A methionine at the very start of the target chain is the most distinctive residue of this site. The target is a glutaredoxin domain-containing protein from Nitrospinota, possibly a single domain of it, and the binder is an antibody Fv. All structures and binding changes here are computed, and none was confirmed by measurement.

Target sequence: MTINIEILTKKDCCLCDDAKAIVERVLPDYHATLTLTDIESDPVLFESYKKRIPVVRINGEESFVYKTHETTLRKKLDKLV

Starting Fv: VH: QVQLVQSGAEVKKPGASVKVSCKASGYTLTKRSFHWVRQAPGQGLEYMGWISLKDGGTNYAQKFQGRVTMTRDTSISTVYMEVRRLRSDDTAVYYCATNYGRRDVWGQGTLVTVSS VL: DIVMTQSPSSLSASVGDRVTITCRASQNIYKNLHWYQHEPGKAPKLLIYAASKLEGGVTSRFSGSGSGTDFTLTISTLQPEDFATYYCLQGYLMPPTFGGGTKVDIK

This is the structural model for those sequences.
């Protein structure tokens, strides 16, 4: 089974789309699964994150907020394998 | 070099709960997620969710949200999966699994039988 | 959830045959498709990860191909030890989902 990468996201979010694209490019090189969490699906989640997205988590630990960097992401994932 | 050893088979009545353990041995604690998968008799494999051994964070497949609780005890490198309000269709072999190094590692499986 | 449609659900083949099993995902999963072998009474065993990469210690008789929505597992020369059920798993989006399985009976 696999590393989990979670993105806290919402619709109409350019930075969220950018983060998703970077993670999708990286996923095939690792045993990793993407979880997309729509913050608009839960009012509590929305209030907590509406000004703080995207958030990228790796196995539950926050790794990026706003901007995701492919080289840094790969370095973090390399430590898990 | 990681081995996952699960607790033994259990027989339960409908409405009861079961808690299955999965101990990682031969390895020091890391930031790994541990997954639970089950297989009912005559059925395929079904993903249930994961738990982080380090910080206890969880993510459950929607079907199991509200009935399944995963916990851990870092002092003994063990994760637990509990199913409440058991039904006969919860009869299955339950597996824990993780990825360590470049290897996919699975526990031996735990048969849980729910019968009246 | 991403639905994985696996076919055939079962097949019978002779030792030495070339066996092909397919999976179709309900949406693009890129190359995030894994193949497992499962014998009753044993833990599932990973054969192929990321559509086409052979897991360490797995015989090269197994190969995988595909991307996007259509994926194939091939056993080049079926052996008696290949009697098992085979599952695809999408590992792209949570929750990971298995195909329905393909039971391979060796005649």
């Amino acid at each position: 089974m696999t590393i989990n990468i979670e993105i806290l996201t919402k619709k109409d979010c350019c930075l969220c789309d950018d983060a998703k694209a970077i993670v999708e490019r990286v996923l095939p090189d690792y045993h990793a699964t993407l979880t997309l969490t729509d913050i608009e699906s839960d009012p509590v989640l929305f209030e907590s994150y509406k000004k703080r997205i995207p958030v990228v988590r790796i196995n539950g630990e926050e790794s990026f907020v706003y901007k995701t960097h492919e080289t840094t992401l790969r370095k973090k994932l390399d430590k898990l394998v | 070099q990681v081995q996952l050893v699960q607790s033994g088979a259990e027989v339960k009545k409908p409405g009861a709960s079961v808690k299955v353990s999965c101990k990682a041995s031969g390895y020091t604690l890391t930031k790994r997620s541990f997954h639970w998968v089950r297989q009912a008799p005559g059925q395929g494999l079904e993903y249930m969710g994961w738990i982080s051994l380090k910080d206890g964070g969880t993510n459950y497949a929607q079907k199991f949200q509200g009935r399944v609780t995963m916990t851990r005890d870092t002092s003994i490198s063990t994760v637990y999966m509990e199913v409440r309000r058991l039904r006969s269709d919860d009869t299955a072999v339950y597996y824990c699994a993780t990825n360590y190094g470049r290897r996919d590692v699975w526990g031996q499986g735990t048969l849980v039988t729910v019968s009246s | 959830d991403i639905v994985m449609t696996q076919s055939p659900s079962s097949l019978s083949a002779s030792v030495g045959d070339r066996v092909t099993i397919t999976c179709r995902a309900s949406q693009n999963i890129y190359k995030n498709l894994h193949w497992y072998q499962h014998e009753p009474g044993k833990a599932p065993k990973l054969l192929i990860y990321a559509a086409s990469k052979l897991e360490g210690g797995v015989t090269s008789r197994f190969s995988g191909s595909g991307s996007g929505t259509d994926f194939t597992l091939t056993i080049s020369t079926l052996q008696p030890e290949d009697f098992a059920t085979y599952y695809c798993l999408q590992g792209y989006l949570m929750p990971p989902t298995f195909g329905g399985g393909t039971k391979v009976d060796i005649k």

H: and L: mark the antibody's heavy and light chains, numbered sequentially along each, and unprefixed residues belong to the target. At the outset, M1 lies among H:H35, H:Y47, H:A97, H:W106 and L:L89. CDR-L3 hydrogen-bonds to the strand carrying T33 and L34, while CDR-H1 reaches N59, E61 and L80. Each design is made from and compared with the current lead, initially the starting Fv.

Is the H:T98W+L:E55H+L:Y92N variant a stronger binder?

Prediction: No, it is weaker. In the lead, L:Y92 of CDR-L3 hydrogen-bonds to E24 and rests against E24 and L27, while H:T98 grazes M1 and L:E55 has no lasting contact. The variant cannot be placed reliably. Losing the aromatic ring may matter, but so may the other mutations.

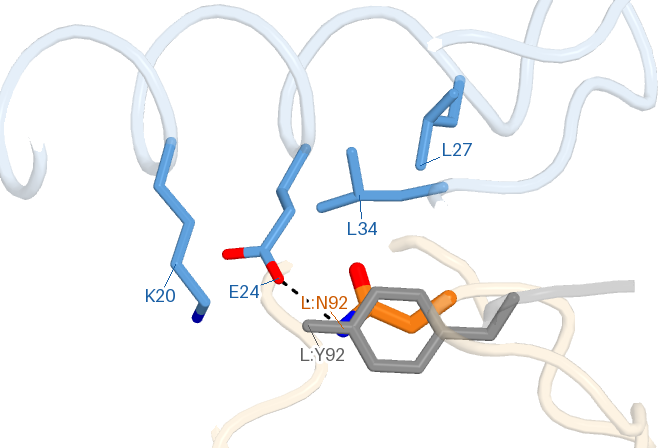
L:Y92N near K20, E24, L27 and L34, with the old side chain gray, the new one orange and target residues blue. Each close-up shows one of several predicted models, with close polar atoms joined by dashes; a bond that most other predictions lack is treated as absent in the text.

Which label fits L:N32H: beneficial, detrimental or neutral?

Prediction: Detrimental. This CDR-L1 asparagine lightly brushes L27, P28 and A32. With histidine the binding mode is uncertain, and one possibility is that the ring needs more room than is available.

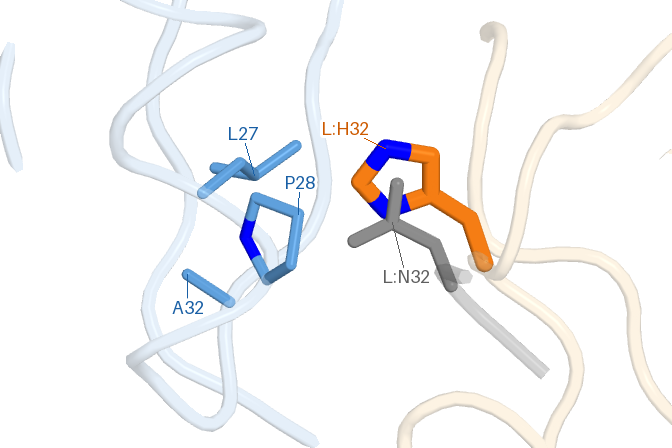
L:N32H beside L27, P28 and A32.

Would L:E55K+L:G91E be considered an affinity-maturing change?

Prediction: No, it erodes affinity. L:G91 in CDR-L3 hydrogen-bonds to T33 through its backbone, whereas L:E55 in CDR-L2 has no regular partner. No dependable complex emerges. Glutamate may put bulk and charge too near the target strand, though the charge reversal at L:55 could also contribute.

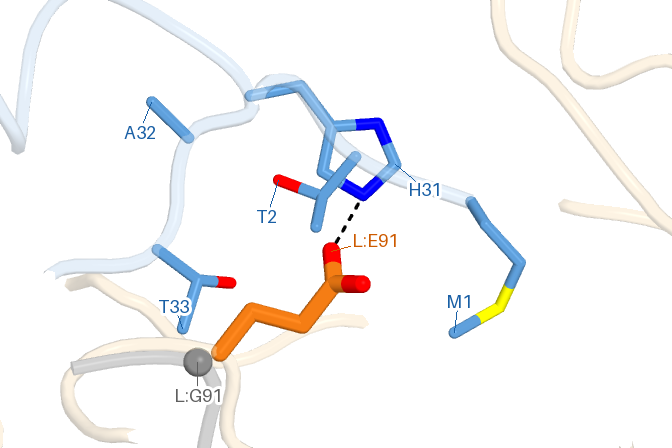
L:G91E with M1, T2, H31, A32 and T33.

Would ordering H:D104Y give me a better binder than I have now?

Prediction: No, a worse binder. This CDR-H3 aspartate hydrogen-bonds to the backbone of M1, and the tyrosine variant has no settled placement. A compact carboxylate plausibly suits the target's amino terminus better than a large neutral ring.

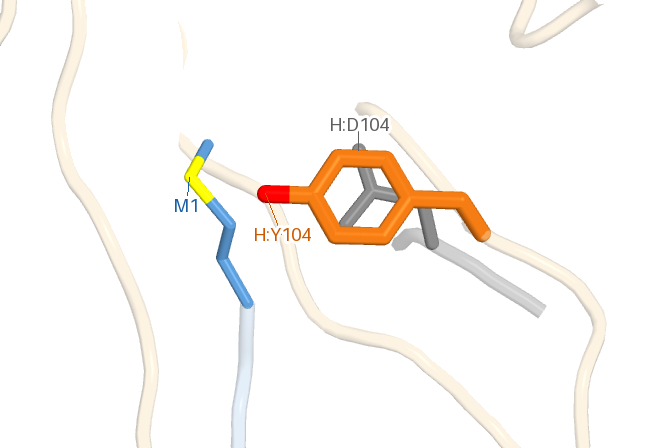
H:D104Y next to M1.

Is the H:N99R+L:K31R+L:G91A variant a stronger binder?

Prediction: Yes, stronger, and it becomes the current lead. In CDR-H3, H:N99 only skims M1 and H31, but the longer arginine lies against H31 and hydrogen-bonds to it. L:R31 in CDR-L1 turns a faint touch on P28 into packing, and L:A91 keeps the backbone bond to T33. CDR-H1 also gains contacts with T2 and K79. This comparison cannot divide the credit among the mutations.

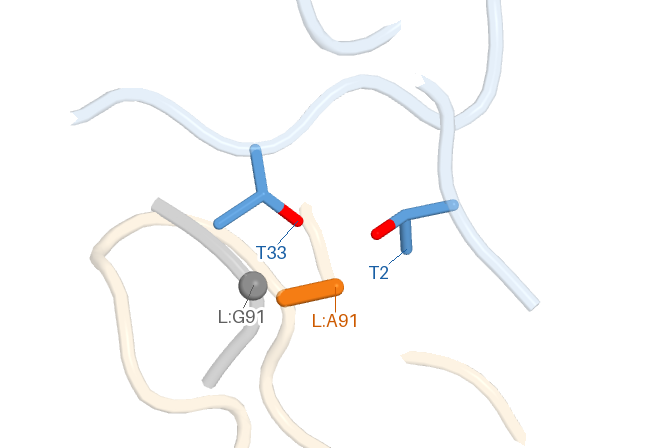
L:G91A alongside T2 and T33.

Which label fits H:W50N+H:D55R: beneficial, detrimental or neutral?

Prediction: Neutral, so the lead stands. Both positions are in CDR-H2. H:W50 covers N4 and N59 and hydrogen-bonds to N4, which asparagine hardly reaches. Arginine at H:55 keeps the contact with G60 and adds a salt bridge to E61, while CDR-H1 loses bonds to T2, N4 and K79. Gains and losses may cancel.

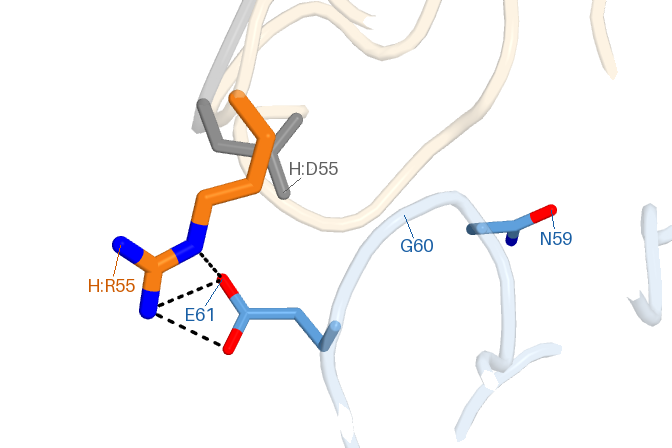
H:D55R by N59, G60 and E61.

Would H:S52R+H:K54L+H:Y100V be considered an affinity-maturing change?

Prediction: No, affinity stays flat, and the lead is unchanged. In CDR-H2, H:R52 trades serine's bond to the N59 backbone for packing against N59 and G60, and H:L54 gives up lysine's salt bridge to E61. H:V100 in CDR-H3 loses a marginal touch on V81. Either these contacts are dispensable or the new packing offsets them.

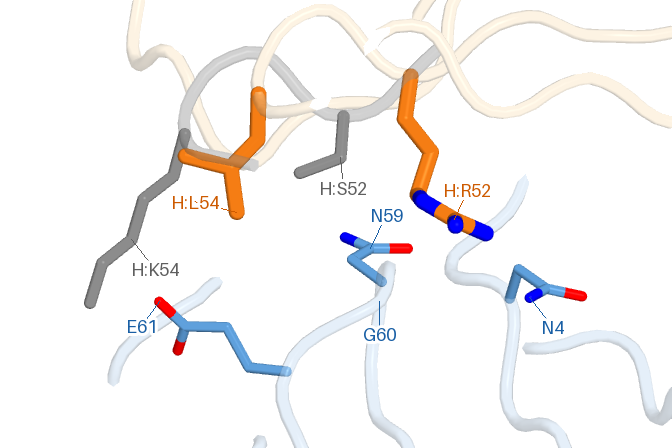
H:S52R and H:K54L with N4, N59, G60 and E61.

Would ordering H:R99N+L:A91G+L:M94E give me a better binder than I have now?

Prediction: No, a much worse binder. The design reverses two accepted mutations, removing the arginine that engages H31, and adds a charge at L:94, whose backbone pairs with L34. Its placement is too uncertain to show which change does the harm.

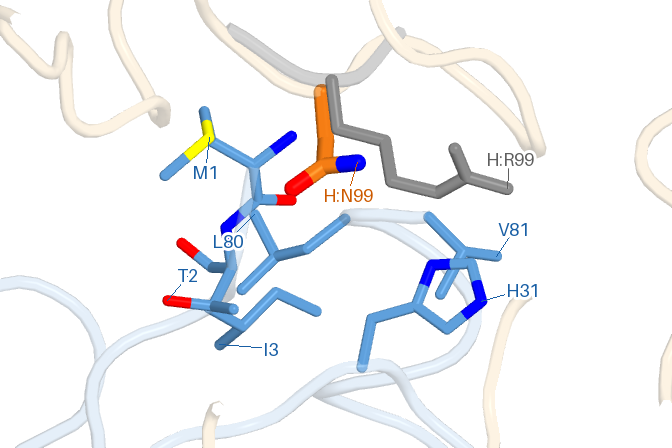
H:R99N with M1, T2, I3, H31, L80 and V81, the variant overlaid on the earlier design's pose.

Is the H:L29I+H:T98V+L:Y92F variant a stronger binder?

Prediction: No, it is weaker. L:F92 sits against E24 and L27 and preserves the backbone pairing with L34, but lacks the hydroxyl that bonds to E24. H:29 makes no lasting contact either way, H:V98 loses a light touch on M1, and the bond from H:S33 to T2 disappears. The missing hydroxyl is a plausible cause, though it is not tested alone.

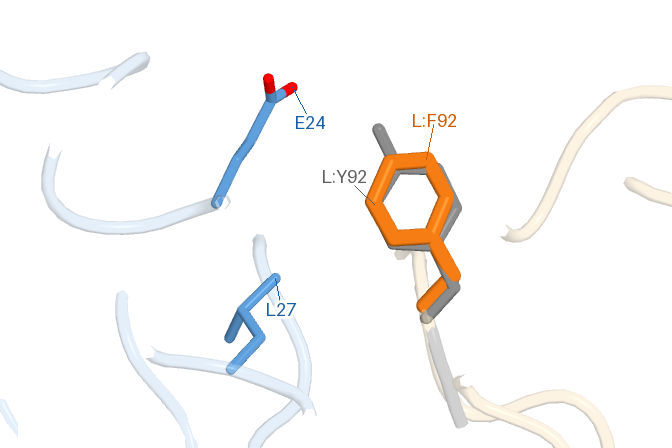
L:Y92F against E24 and L27.

Which label fits H:D55N: beneficial, detrimental or neutral?

Prediction: Beneficial, and this design takes over as the current lead. Aspartate merely rests against G60, whereas asparagine hydrogen-bonds to its backbone. An amide can donate a hydrogen bond where a carboxylate cannot, and removing negative charge near E61 may help too.

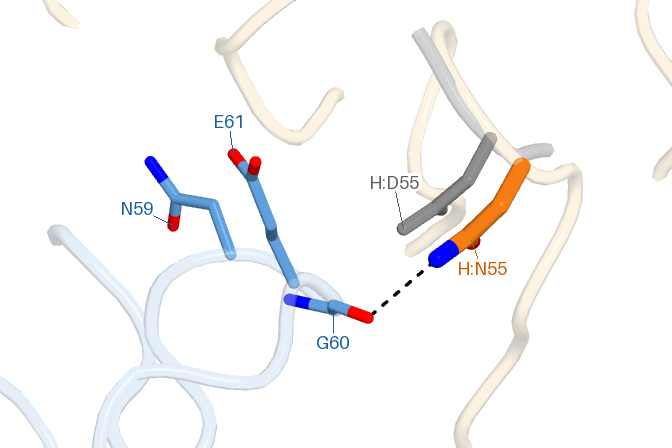
H:D55N near N59, G60 and E61.

Would H:D104Y be considered an affinity-maturing change in this newer lead?

Prediction: No, it erodes affinity severely. Tyrosine again replaces the aspartate that bonds to the M1 backbone, and again no reliable complex is found. A loss in both backgrounds suggests a real preference for the small acidic side chain.

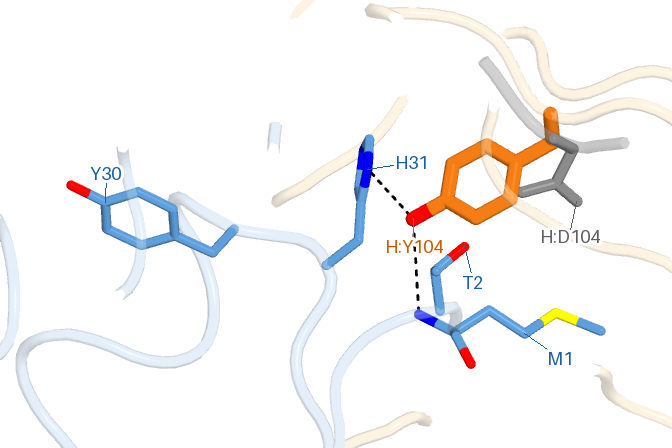
H:D104Y with M1, T2, Y30 and H31.

Would ordering H:S33L+H:W50T+H:R99S give me a better binder than I have now?

Prediction: No, a far worse binder. Leucine cannot reproduce the side-chain hydrogen bonds from H:S33 in CDR-H1 to N4 and N59. Threonine offers those residues less surface than H:W50, and serine lacks arginine's reach toward H31. The binding mode is unresolved, and any of these losses could contribute.

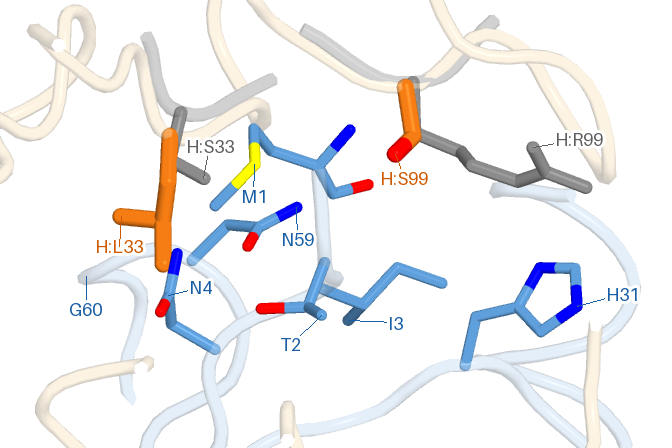
H:S33L and H:R99S with M1, T2, I3, N4, H31, N59 and G60, the variant overlaid on the earlier design's pose.

Is the L:L89F+L:M94A variant a stronger binder?

Prediction: Yes, stronger, making it the current lead. In CDR-L3, L:F89 meets M1 as leucine did, now with an aromatic face that suits methionine. L:A94 retains the backbone pairing with L34 and nestles against T35. Framework residue L:Y36 gains a bond to the M1 backbone, while some heavy-chain contact moves from N59 toward G60. A snugger fit around M1 may explain the gain, but neither mutation is isolated.

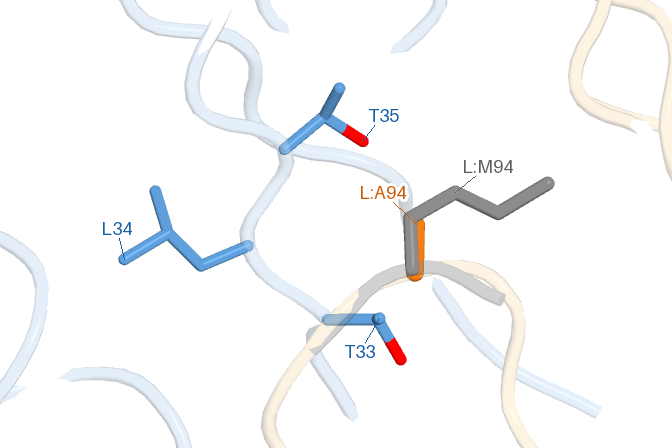
L:M94A beside T33, L34 and T35.

Which label fits H:H35D: beneficial, detrimental or neutral?

Prediction: Detrimental. This CDR-H1 histidine touches M1 and T2 and bonds to the T2 backbone. Aspartate bonds to both backbones but no longer lies against T2, and H:D104 and L:Y36 lose their bonds to M1. The new carboxylate may compete with those partners rather than add to them.

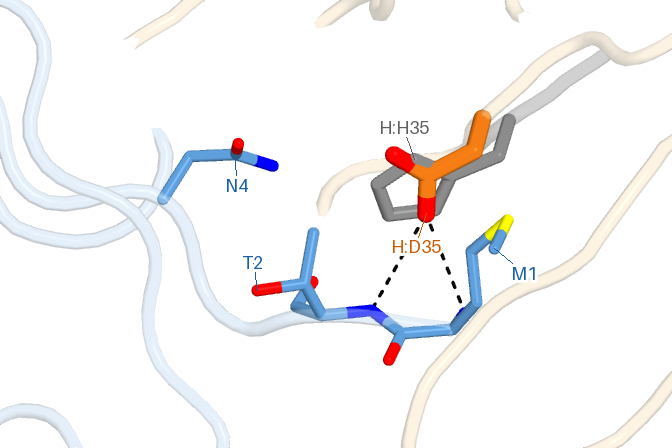
H:H35D with M1, T2 and N4.

Would H:R99N+L:L93I be considered an affinity-maturing change?

Prediction: No, it erodes affinity sharply. H:N99 leaves H31 for T2 and I3, and L:I93 in CDR-L3 exchanges leucine's packing against L34 for a glancing touch on L36. The antibody shifts on the target. New contacts appear at E61, T33 and P28, but apparently do not make up for the lost hold on H31 and the CDR-H1 bonds to T2, N4 and N59.

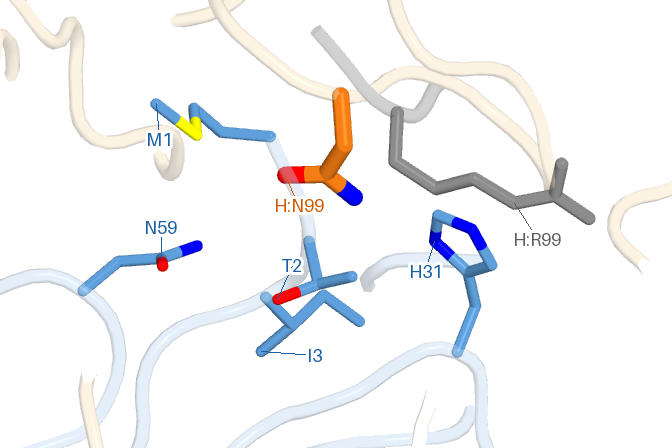
H:R99N with M1, T2, I3, H31 and N59.

Would ordering L:N32L give me a better binder than I have now?

Prediction: No, a much worse binder. Leucine presses against L27 and P28, which asparagine only brushes. However, L:A50 loses P28 and L:K53 loses its salt bridge to D29. Together with the histidine result, this suggests that extra bulk here disturbs the surrounding fit, even when the side chain matches its hydrophobic neighbors.

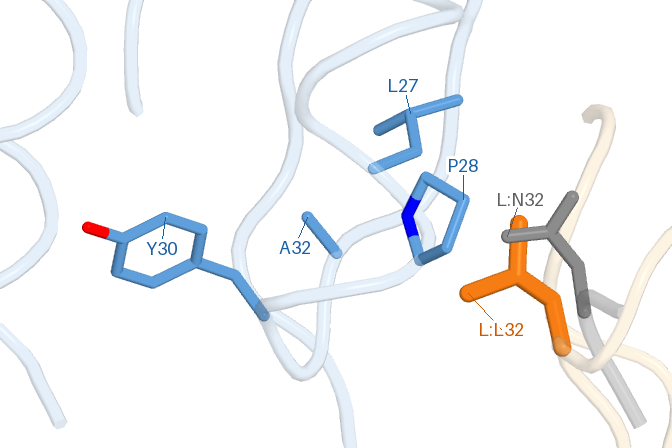
L:N32L among L27, P28, Y30 and A32.

Is the H:R99N variant a stronger binder?

Prediction: No, it is far weaker. Asparagine bonds to the M1 backbone and contacts T2 and I3, but abandons H31. H:H35 also loses packing with T2, and CDR-H2 loosens around G60. This lone mutation isolates the value of arginine, probably its ability to reach H31 and both pack and hydrogen-bond there.

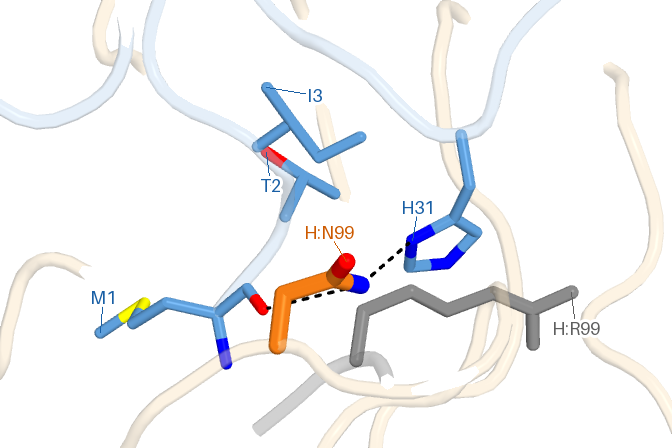
H:R99N near M1, T2, I3 and H31.

The best design overall carries H:D55N+H:N99R+L:K31R+L:L89F+L:G91A+L:M94A. It is predicted to bind far better than the starting Fv, with a confidently modelled interface.

Final Fv: VH: QVQLVQSGAEVKKPGASVKVSCKASGYTLTKRSFHWVRQAPGQGLEYMGWISLKNGGTNYAQKFQGRVTMTRDTSISTVYMEVRRLRSDDTAVYYCATRYGRRDVWGQGTLVTVSS VL: DIVMTQSPSSLSASVGDRVTITCRASQNIYRNLHWYQHEPGKAPKLLIYAASKLEGGVTSRFSGSGSGTDFTLTISTLQPEDFATYYCFQAYLAPPTFGGGTKVDIK

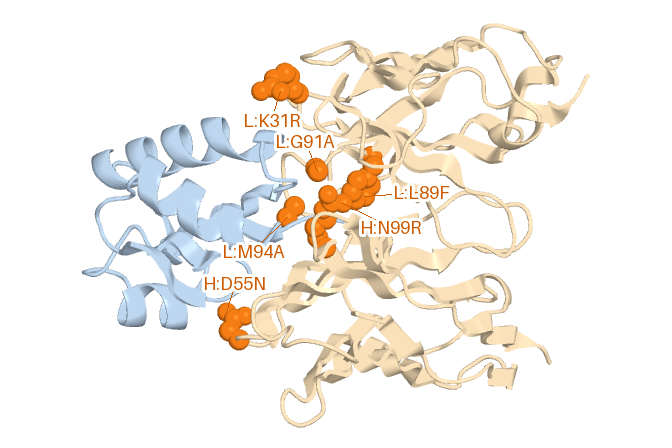
The whole final complex, with the target pale blue, the binder pale orange and side chains that differ from the start shown as orange spheres.

The predictions favor a binder that encloses M1 with hydrophobic and aromatic side chains, such as H:A97, H:W106 and L:F89, while H:D104 and L:Y36 bond to its backbone and H:H35 holds T2. They also favor arginine at H:99 to engage H31 and a neutral amide at H:55 for the G60 backbone. Single mutations support the choices at H:35, H:55, H:99 and H:104.

With less certainty, since these positions change only in combinations, they favor alanines at L:91 and L:94 along the T33 to T35 strand, tyrosine at L:92 for E24 and L27, arginine at L:31 over P28, and a small polar H:S33 for N4 and N59.

The changes to avoid, by these predictions, are shortening H:R99, putting tyrosine at H:104, adding an acid at H:35 and enlarging L:N32. Acidic residues at L:91 and L:94 are also suspect. A new local contact is worth little if it displaces the ones around it.